Side-chain changes in a nanobody designed against RQC P-site tRNA stabilizing factor

The target was RQC P-site tRNA stabilizing factor, with the sequence: MRLDKYLKVSRIIKRRPVAKEVADKGRIKVNGVLAKSSTDLKINDQVEIRFGNKILTVRVLEMKDSTKKEDATKMYDIIKETRVESNEEA

The starting nanobody, numbered sequentially and not by an antibody scheme, was: QVQLQESGGGLVQAGGSLRLSCAASGNTLSISNVGWYRQAPGKEREFVAAINFFDNTDYADSVKGRFTISRDNAKNTVYLQMNSLKPEDTAVYYCASGNNRYWGQGTQVTVSS

Here is the predicted structure of the unmutated complex.
């Protein structure tokens, strides 16, 4: 499944165009490697997503194409959540 | 290890408002991915609203425009503001966190006509 579609279907990012933009701006790593919106994911991949001042790391559990919220929660496990402080004065 | 406690339920007349709270203790992941669900007697539990780590919100169609989910990280608490309540909103409301790994015990909301 494409990275941008996965992020939308899993509801990590609400809109697919936003998921595409975040990936193509170099904000997403798959298994430690910068990914593109077109990157194909596989089960057990580790996906690190930076969105604003927050970084989320998940493990891919399922890639079901479903619109149900309950199915979205089954698609990944949360490994790590980090806040990145942005300070232009420092 | 994570404990969730819902509060703010009660009896309210149709058209009224309530604010539910989901307070988490234990680990900070407990409020990063929070969903509200509800279950009326004789019905299956249904999704109501959610907020994720990136502050993306999601709502069931039946509550869009009436309910608002928000998060206060300082208080480790997620809120559900329920406006324009209808009798069909009557249910036990549950918060869940960690991709539905942890659940509260529920708070009763009763909307009278």
């Amino acid at each position: 499944m494409r990275l941008d579609k996965y992020l939308k279907v899993s509801r990590i990012i609400k809109r697919r165009p936003v998921a595409k933009e975040v990936a193509d701006k170099g904000r997403i790593k798959v298994n430690g490697v910068l990914a593109k919106s077109s990157t194909d994911l596989k089960i057990n991949d580790q996906v690190e997503i930076r969105f604003g001042n927050k970084i989320l790391t998940v493990r891919v559990l399922e890639m079901k194409d479903s619109t149900k919220k309950e199915d979205a929660t089954k698609m990944y496990d949360i490994i790590k959540e980090t806040r990145v402080e942005s300070n232009e004065e420092a | 290890q994570v404990q969730l406690q819902e509060s703010g339920g009660g009896l309210v007349q149709a058209g009224g408002s309530l604010r539910l709270s989901c307070a988490a203790s234990g680990n900070t992941l407990s409020i990063s991915n929070v969903g509200w669900y509800r279950q009326a007697p004789g019905k299956e539990r249904e999704f109501v609203a959610a907020i994720n780590f990136f502050d993306n919100t999601d709502y069931a169609d039946s509550v869009k425009g009436r309910f608002t989910i928000s998060r206060d990280n300082a208080k480790n608490t997620v809120y559900l503001q329920m406006n324009s309540l209808k009798p069909e909103d009557t249910a036990v409301y549950y918060c869940a966190s960690g991709n539905n790994r942890y659940w509260g015990q529920g708070t009763q909301v009763t909307v009278s006509s």

Every structure and effect reported here came from computational prediction of the interface, not from measurement.

Round 1 tried L29->F + F54->L, which was predicted to be severely damaging. In the starting design, L29 in CDR1 lay against target E81, and F54 in CDR2 nestled among target I12, I49, F51, K54 and L56. The variant could not be placed reliably. Leucine may have filled that largely hydrophobic patch poorly, but this round could not separate the two swaps. The starting design remained the parent.

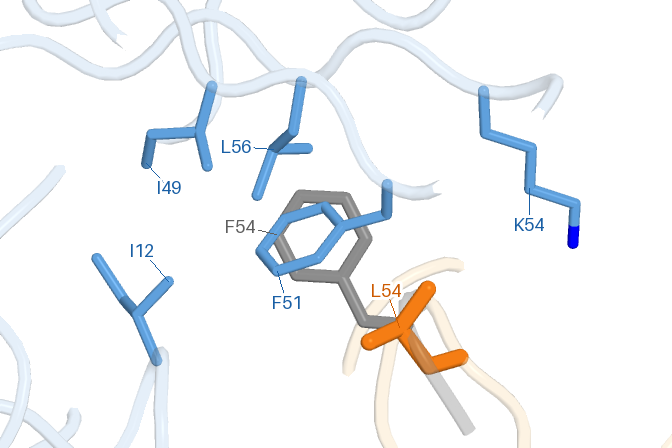
F54->L among target I12, I49, F51, K54 and L56, with the old side chain gray, the new one orange and target residues blue. These views use one predicted model apiece and draw its polar contacts as dashes; the text counts only contacts that most of the models share.

Round 2 tried L29->S + N33->H + R101->K, which was predicted to strengthen binding. In CDR1, S29 gave up the contact with target E81. N33 had hydrogen-bonded to target Y76 and touched I78, whereas H33 rested on target L56 and I78 and hydrogen-bonded to E81. In CDR3, K101 formed a salt bridge with target D77, which arginine had only grazed. Any of these might have helped, and all three passed into the new parent.

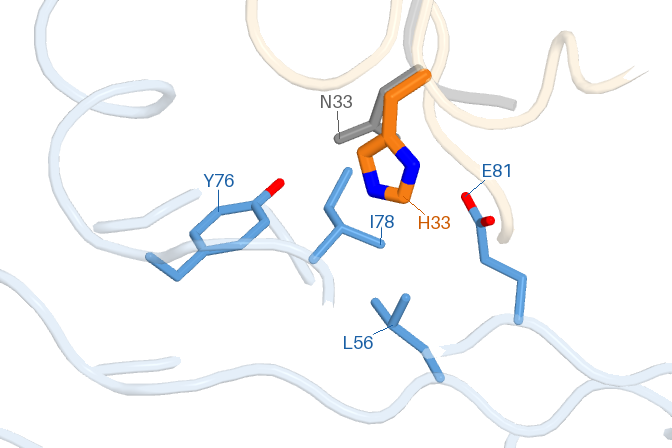
N33->H beside target L56, Y76, I78 and E81.

In round 3, N52->E was strongly disfavored by the calculation. This CDR2 asparagine had hydrogen-bonded to the backbone of target R11 and I12, and no dependable binding mode emerged without it. Glutamate is longer, charged and unable to donate a side-chain hydrogen bond, so it probably could not reproduce that fit.

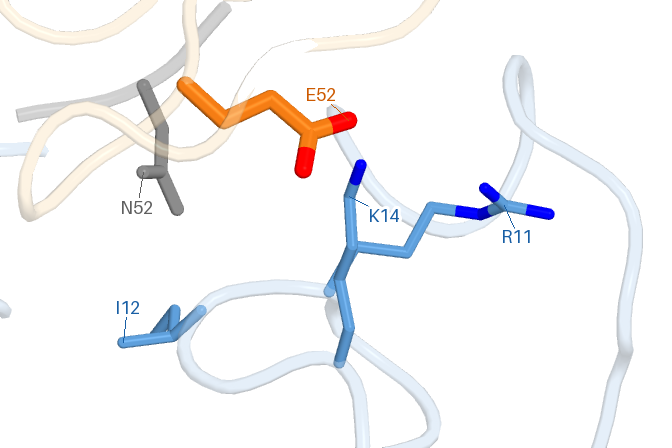
N52->E near target R11, I12 and K14.

F53->M, the CDR2 swap of round 4, was expected to reduce affinity. Methionine kept the backbone hydrogen bond to target K54 and the packing on K54, I55 and L56, but lost the ring's contacts with target E81, T82 and R83. The salt bridge from binder D55 to target K54 also disappeared. A broad, rigid ring seemed better able to span the two target strands.

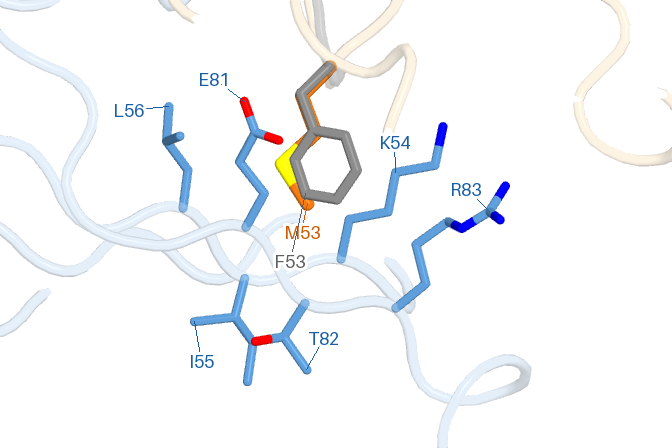
F53->M with target K54, I55, L56, E81, T82 and R83.

Round 5 combined N52->L + F53->N + D58->Y and was predicted to destabilize the complex greatly. These CDR2 swaps removed the amide that bonded to the target backbone, the ring that spanned the strands and the carboxylate that paired with target R11. With no convincing arrangement of the complex, the damage could not be apportioned.

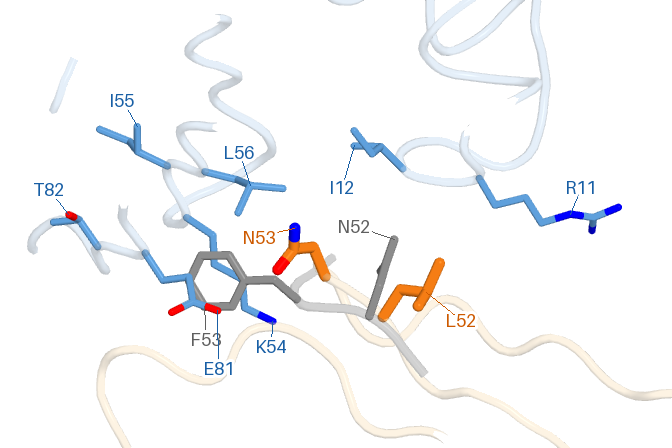
F53->N and N52->L overlaid on the parent's pose, near target R11, I12, K54, L56 and E81.

Round 6 tested F53->N alone, and binding was predicted to weaken sharply. The nanobody's position became uncertain, so this swap was enough to disrupt the modelled interface. A small polar amide presumably could not cover the surface that phenylalanine had occupied between target L56 and E81.

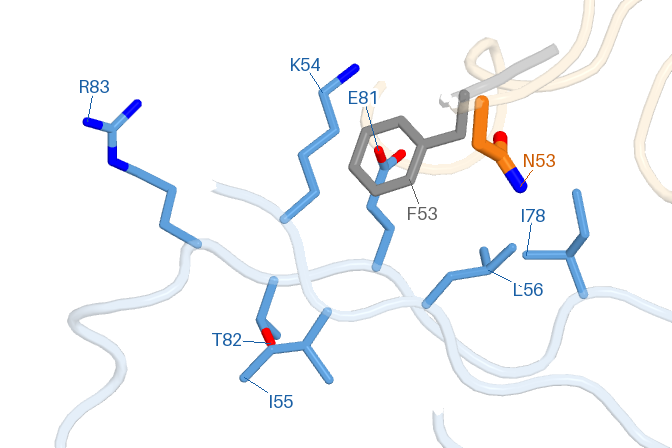
F53->N amid target K54, I55, L56, I78, E81, T82 and R83.

The calculation disfavored S32->Y in round 7. In CDR1, serine had hydrogen-bonded to target E81. Tyrosine still touched E81 but bonded to target R83 instead, an exchange that apparently did not repay the loss of the compact serine contact.

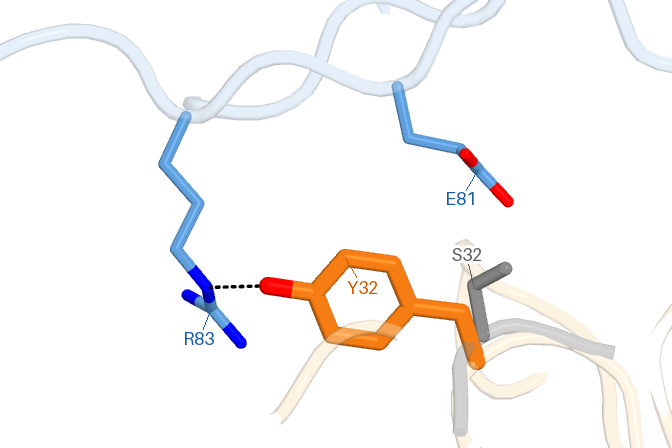
S32->Y next to target E81 and R83.

In round 8, S32->Y + H33->V + F54->L was predicted to be highly damaging. The nanobody shifted on the target. Y32 now hydrogen-bonded to target E81, while V33 lay against target T73, Y76 and I78, away from L56. L54 touched target I12, I13 and F51 but missed I49, K54 and L56, and binder F53 lost its backbone bond to target K54. The two smaller side chains may have let the loops slip, though neither was isolated here.

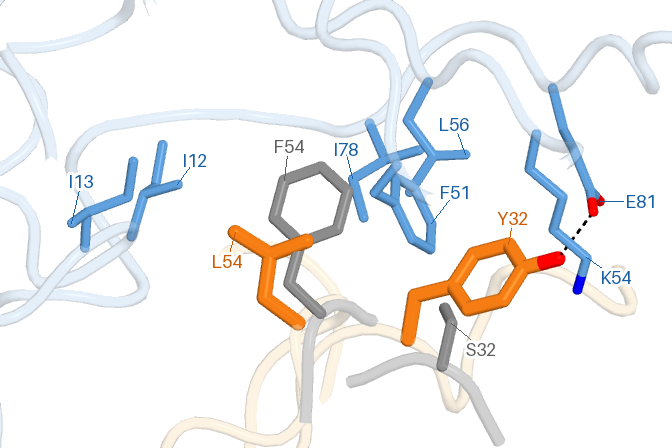
F54->L and S32->Y with target I12, I13, F51, K54, L56, I78 and E81.

Round 9 introduced D58->N + Y59->W + N99->D, which was expected to reduce affinity substantially. In the parent's CDR2, D58 had paired with target R11, and the Y59 backbone had bonded to target K69. N99 in CDR3 had bonded to the backbone of target T73 and Y76. The variant found no trustworthy placement. Neutralizing a salt bridge and setting an acid near backbone carbonyls were both plausible costs.

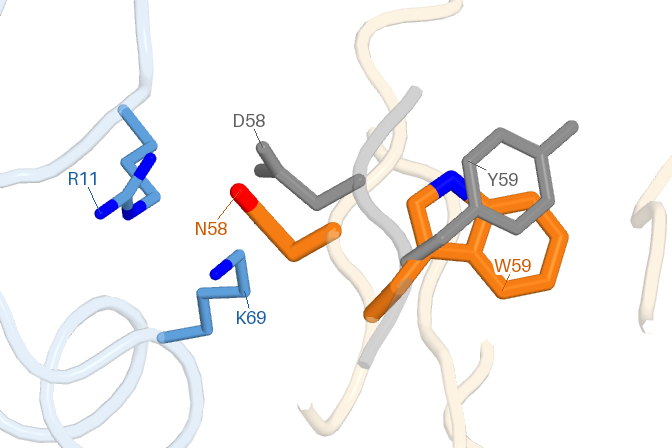
D58->N and Y59->W near target R11 and K69.

Round 10 introduced H33->F, which was predicted to be advantageous. Phenylalanine gave up histidine's hydrogen bond to target E81, kept the packing on target L56 and I78, and added Y76. Binder D58 also gained a salt bridge with target K69. A nonpolar ring appeared to suit the hydrophobic surroundings of position 33 better than a polar one, and this design became the parent.

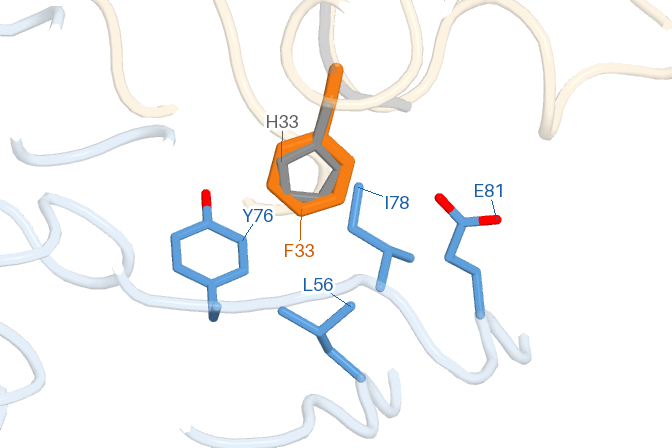
H33->F among target L56, Y76, I78 and E81.

For S32->G + F54->Q in round 11, the prediction was a much less stable complex. Glycine removed the hydroxyl that had bonded to target E81, and glutamine offered a polar group to the patch around target I12, I49 and F51. Either could have mattered, and the variant's geometry was too uncertain to tell.

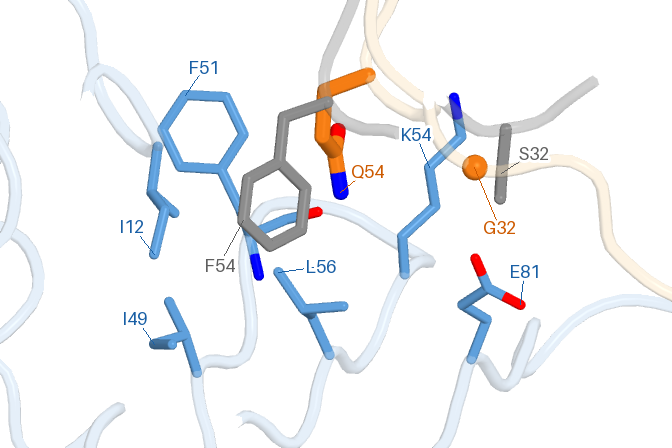
F54->Q and S32->G overlaid on the parent's pose, with target I12, I49, F51, K54, L56 and E81.

F33->W, in round 12, was heavily disfavored by the calculation. Tryptophan lost the packing on target L56, Y76 and I78 and met only T73, while binder N99 also lost touch with target I78. The site seemed to have a size limit, accommodating a single ring but not the larger indole.

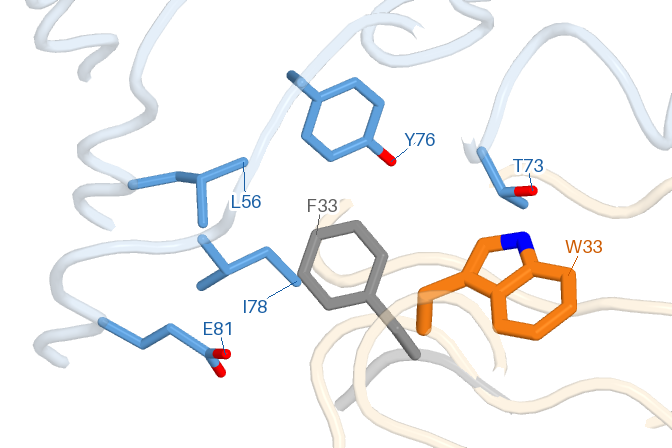
F33->W beside target L56, T73, Y76, I78 and E81.

Round 13 brought T28->R + S32->R + N52->D, predicted to weaken binding greatly. T28 in CDR1 had only brushed target R83, but S32 and N52 had both made hydrogen bonds, to target E81 and to the R11 and I12 backbone respectively. No reliable complex emerged. Aspartate matches asparagine in size but lacks its donor group, a possible cause, although the two bulky arginines could also have been responsible.

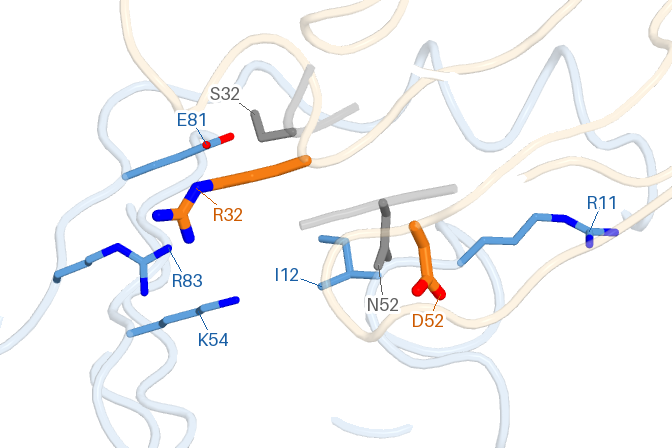
S32->R and N52->D near target R11, I12, K54, E81 and R83.

In round 14, T28->S + F53->H + D58->Y was expected to cost much of the parent's affinity. Histidine put a smaller, more polar ring where F53 had covered target K54, L56, E81 and R83, and tyrosine removed the charge that paired with target R11 and K69. These seemed likelier causes than the peripheral swap at 28, but the variant's contacts could not be established.

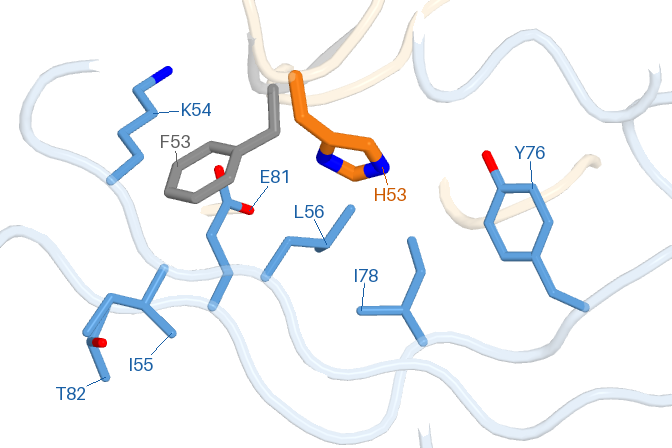
F53->H with target K54, I55, L56, Y76, I78, E81 and T82.

Round 15 tested F54->L by itself, and it was predicted to be severely damaging. Without the ring against target I12, I49, F51, K54 and L56, the nanobody had no well-defined position. Hydrophobicity alone thus appeared insufficient, and the patch probably needed the size and flat face of phenylalanine.

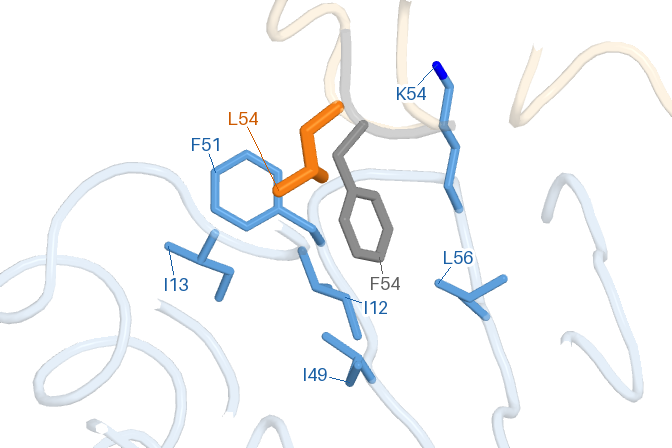
F54->L amid target I12, I13, I49, F51, K54 and L56.

F53->K + G98->W + N99->V, tried in round 16, was predicted to destabilize the complex markedly. The nanobody adopted a different orientation, in which its K53 merely grazed target L61. In CDR3, W98 lay on target I79, where glycine had skimmed I78, and V99 kept none of asparagine's contacts with target T73, Y76 and I78. The new tryptophan contact apparently could not offset these losses.

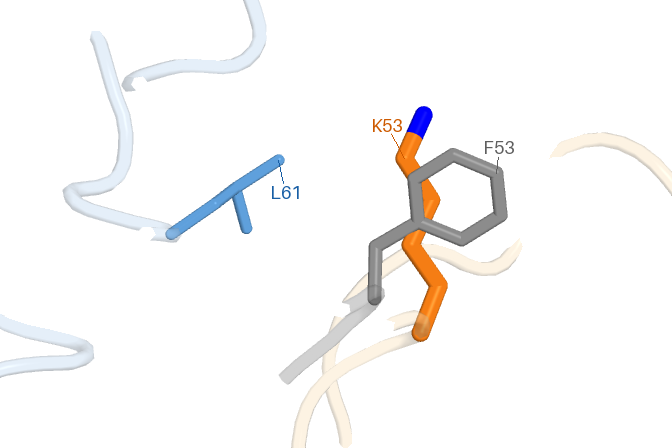
F53->K near target L61, with the parent overlaid on the new pose.

Round 17 combined F53->D + N99->T + K101->N, which the calculation strongly disfavored. The variant could not be positioned with confidence. Aspartate replaced a packing ring with a negative charge near target E81, and threonine may have been too short to reproduce the bonds from N99 to target T73 and Y76. K101 had no persistent contact in this parent, so its loss probably mattered least.

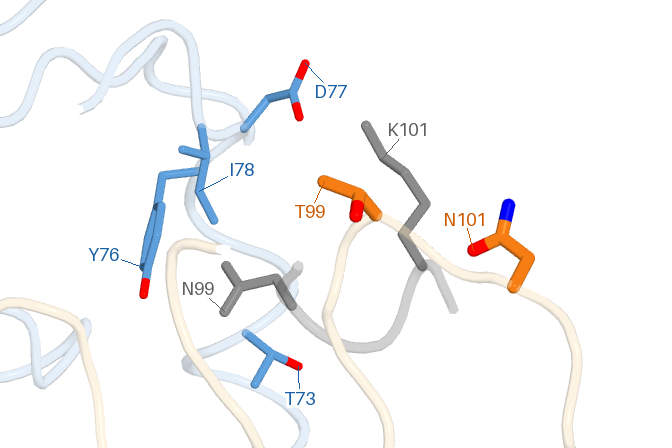
N99->T and K101->N overlaid on the parent's pose, beside target T73, Y76, D77 and I78.

Round 18 combined S29->N + N56->Y, which was expected to enhance affinity. Whereas S29 had hardly reached target E81, N29 lay against it and hydrogen-bonded to its backbone and to target R83. Binder T28 also gained a bond to R83. In CDR2, Y56 traded asparagine's hydrogen bond to the target I12 backbone for packing on target I12, I13, K14 and F51. Both swaps broadened the interface, so neither could be credited alone, and both were kept.

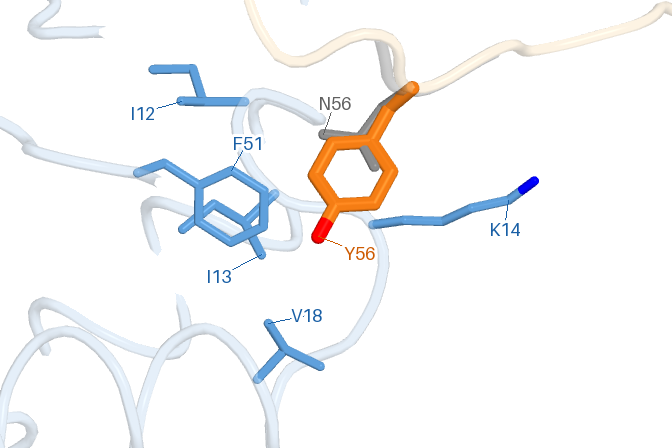
N56->Y among target I12, I13, K14, V18 and F51.

The design from round 18 was the best overall and was predicted to bind far more strongly than the start. It carried L29->N + N33->F + N56->Y + R101->K, giving the sequence: QVQLQESGGGLVQAGGSLRLSCAASGNTNSISFVGWYRQAPGKEREFVAAINFFDYTDYADSVKGRFTISRDNAKNTVYLQMNSLKPEDTAVYYCASGNNKYWGQGTQVTVSS

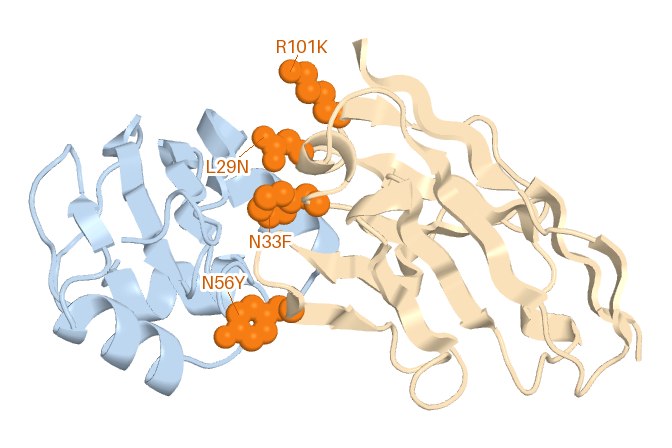
The final complex, with the target pale blue, the binder pale orange and side chains that differ from the start as orange spheres.

Overall, the predictions favored a binder with phenylalanines at 33, 53 and 54, all gathered around target L56. F33 extended to target Y76 and I78, F53 spanned the strands bearing target K54 and E81, and F54 covered target I12, I49 and F51. Around this core, the favored designs retained hydrogen-bond donors and acids: N52 and N99 for the target backbone, a small S32 for target E81, D55 for target K54, and D58 for target R11 and K69. Of these, only N52 and S32 were tested singly, and D55 was never varied. An amide at 29 and a tyrosine at 56 were favored as a pair. The calculation argued against tryptophan at 33, flexible or small polar replacements at 53, leucine at 54, glutamate at 52 and tyrosine at 32.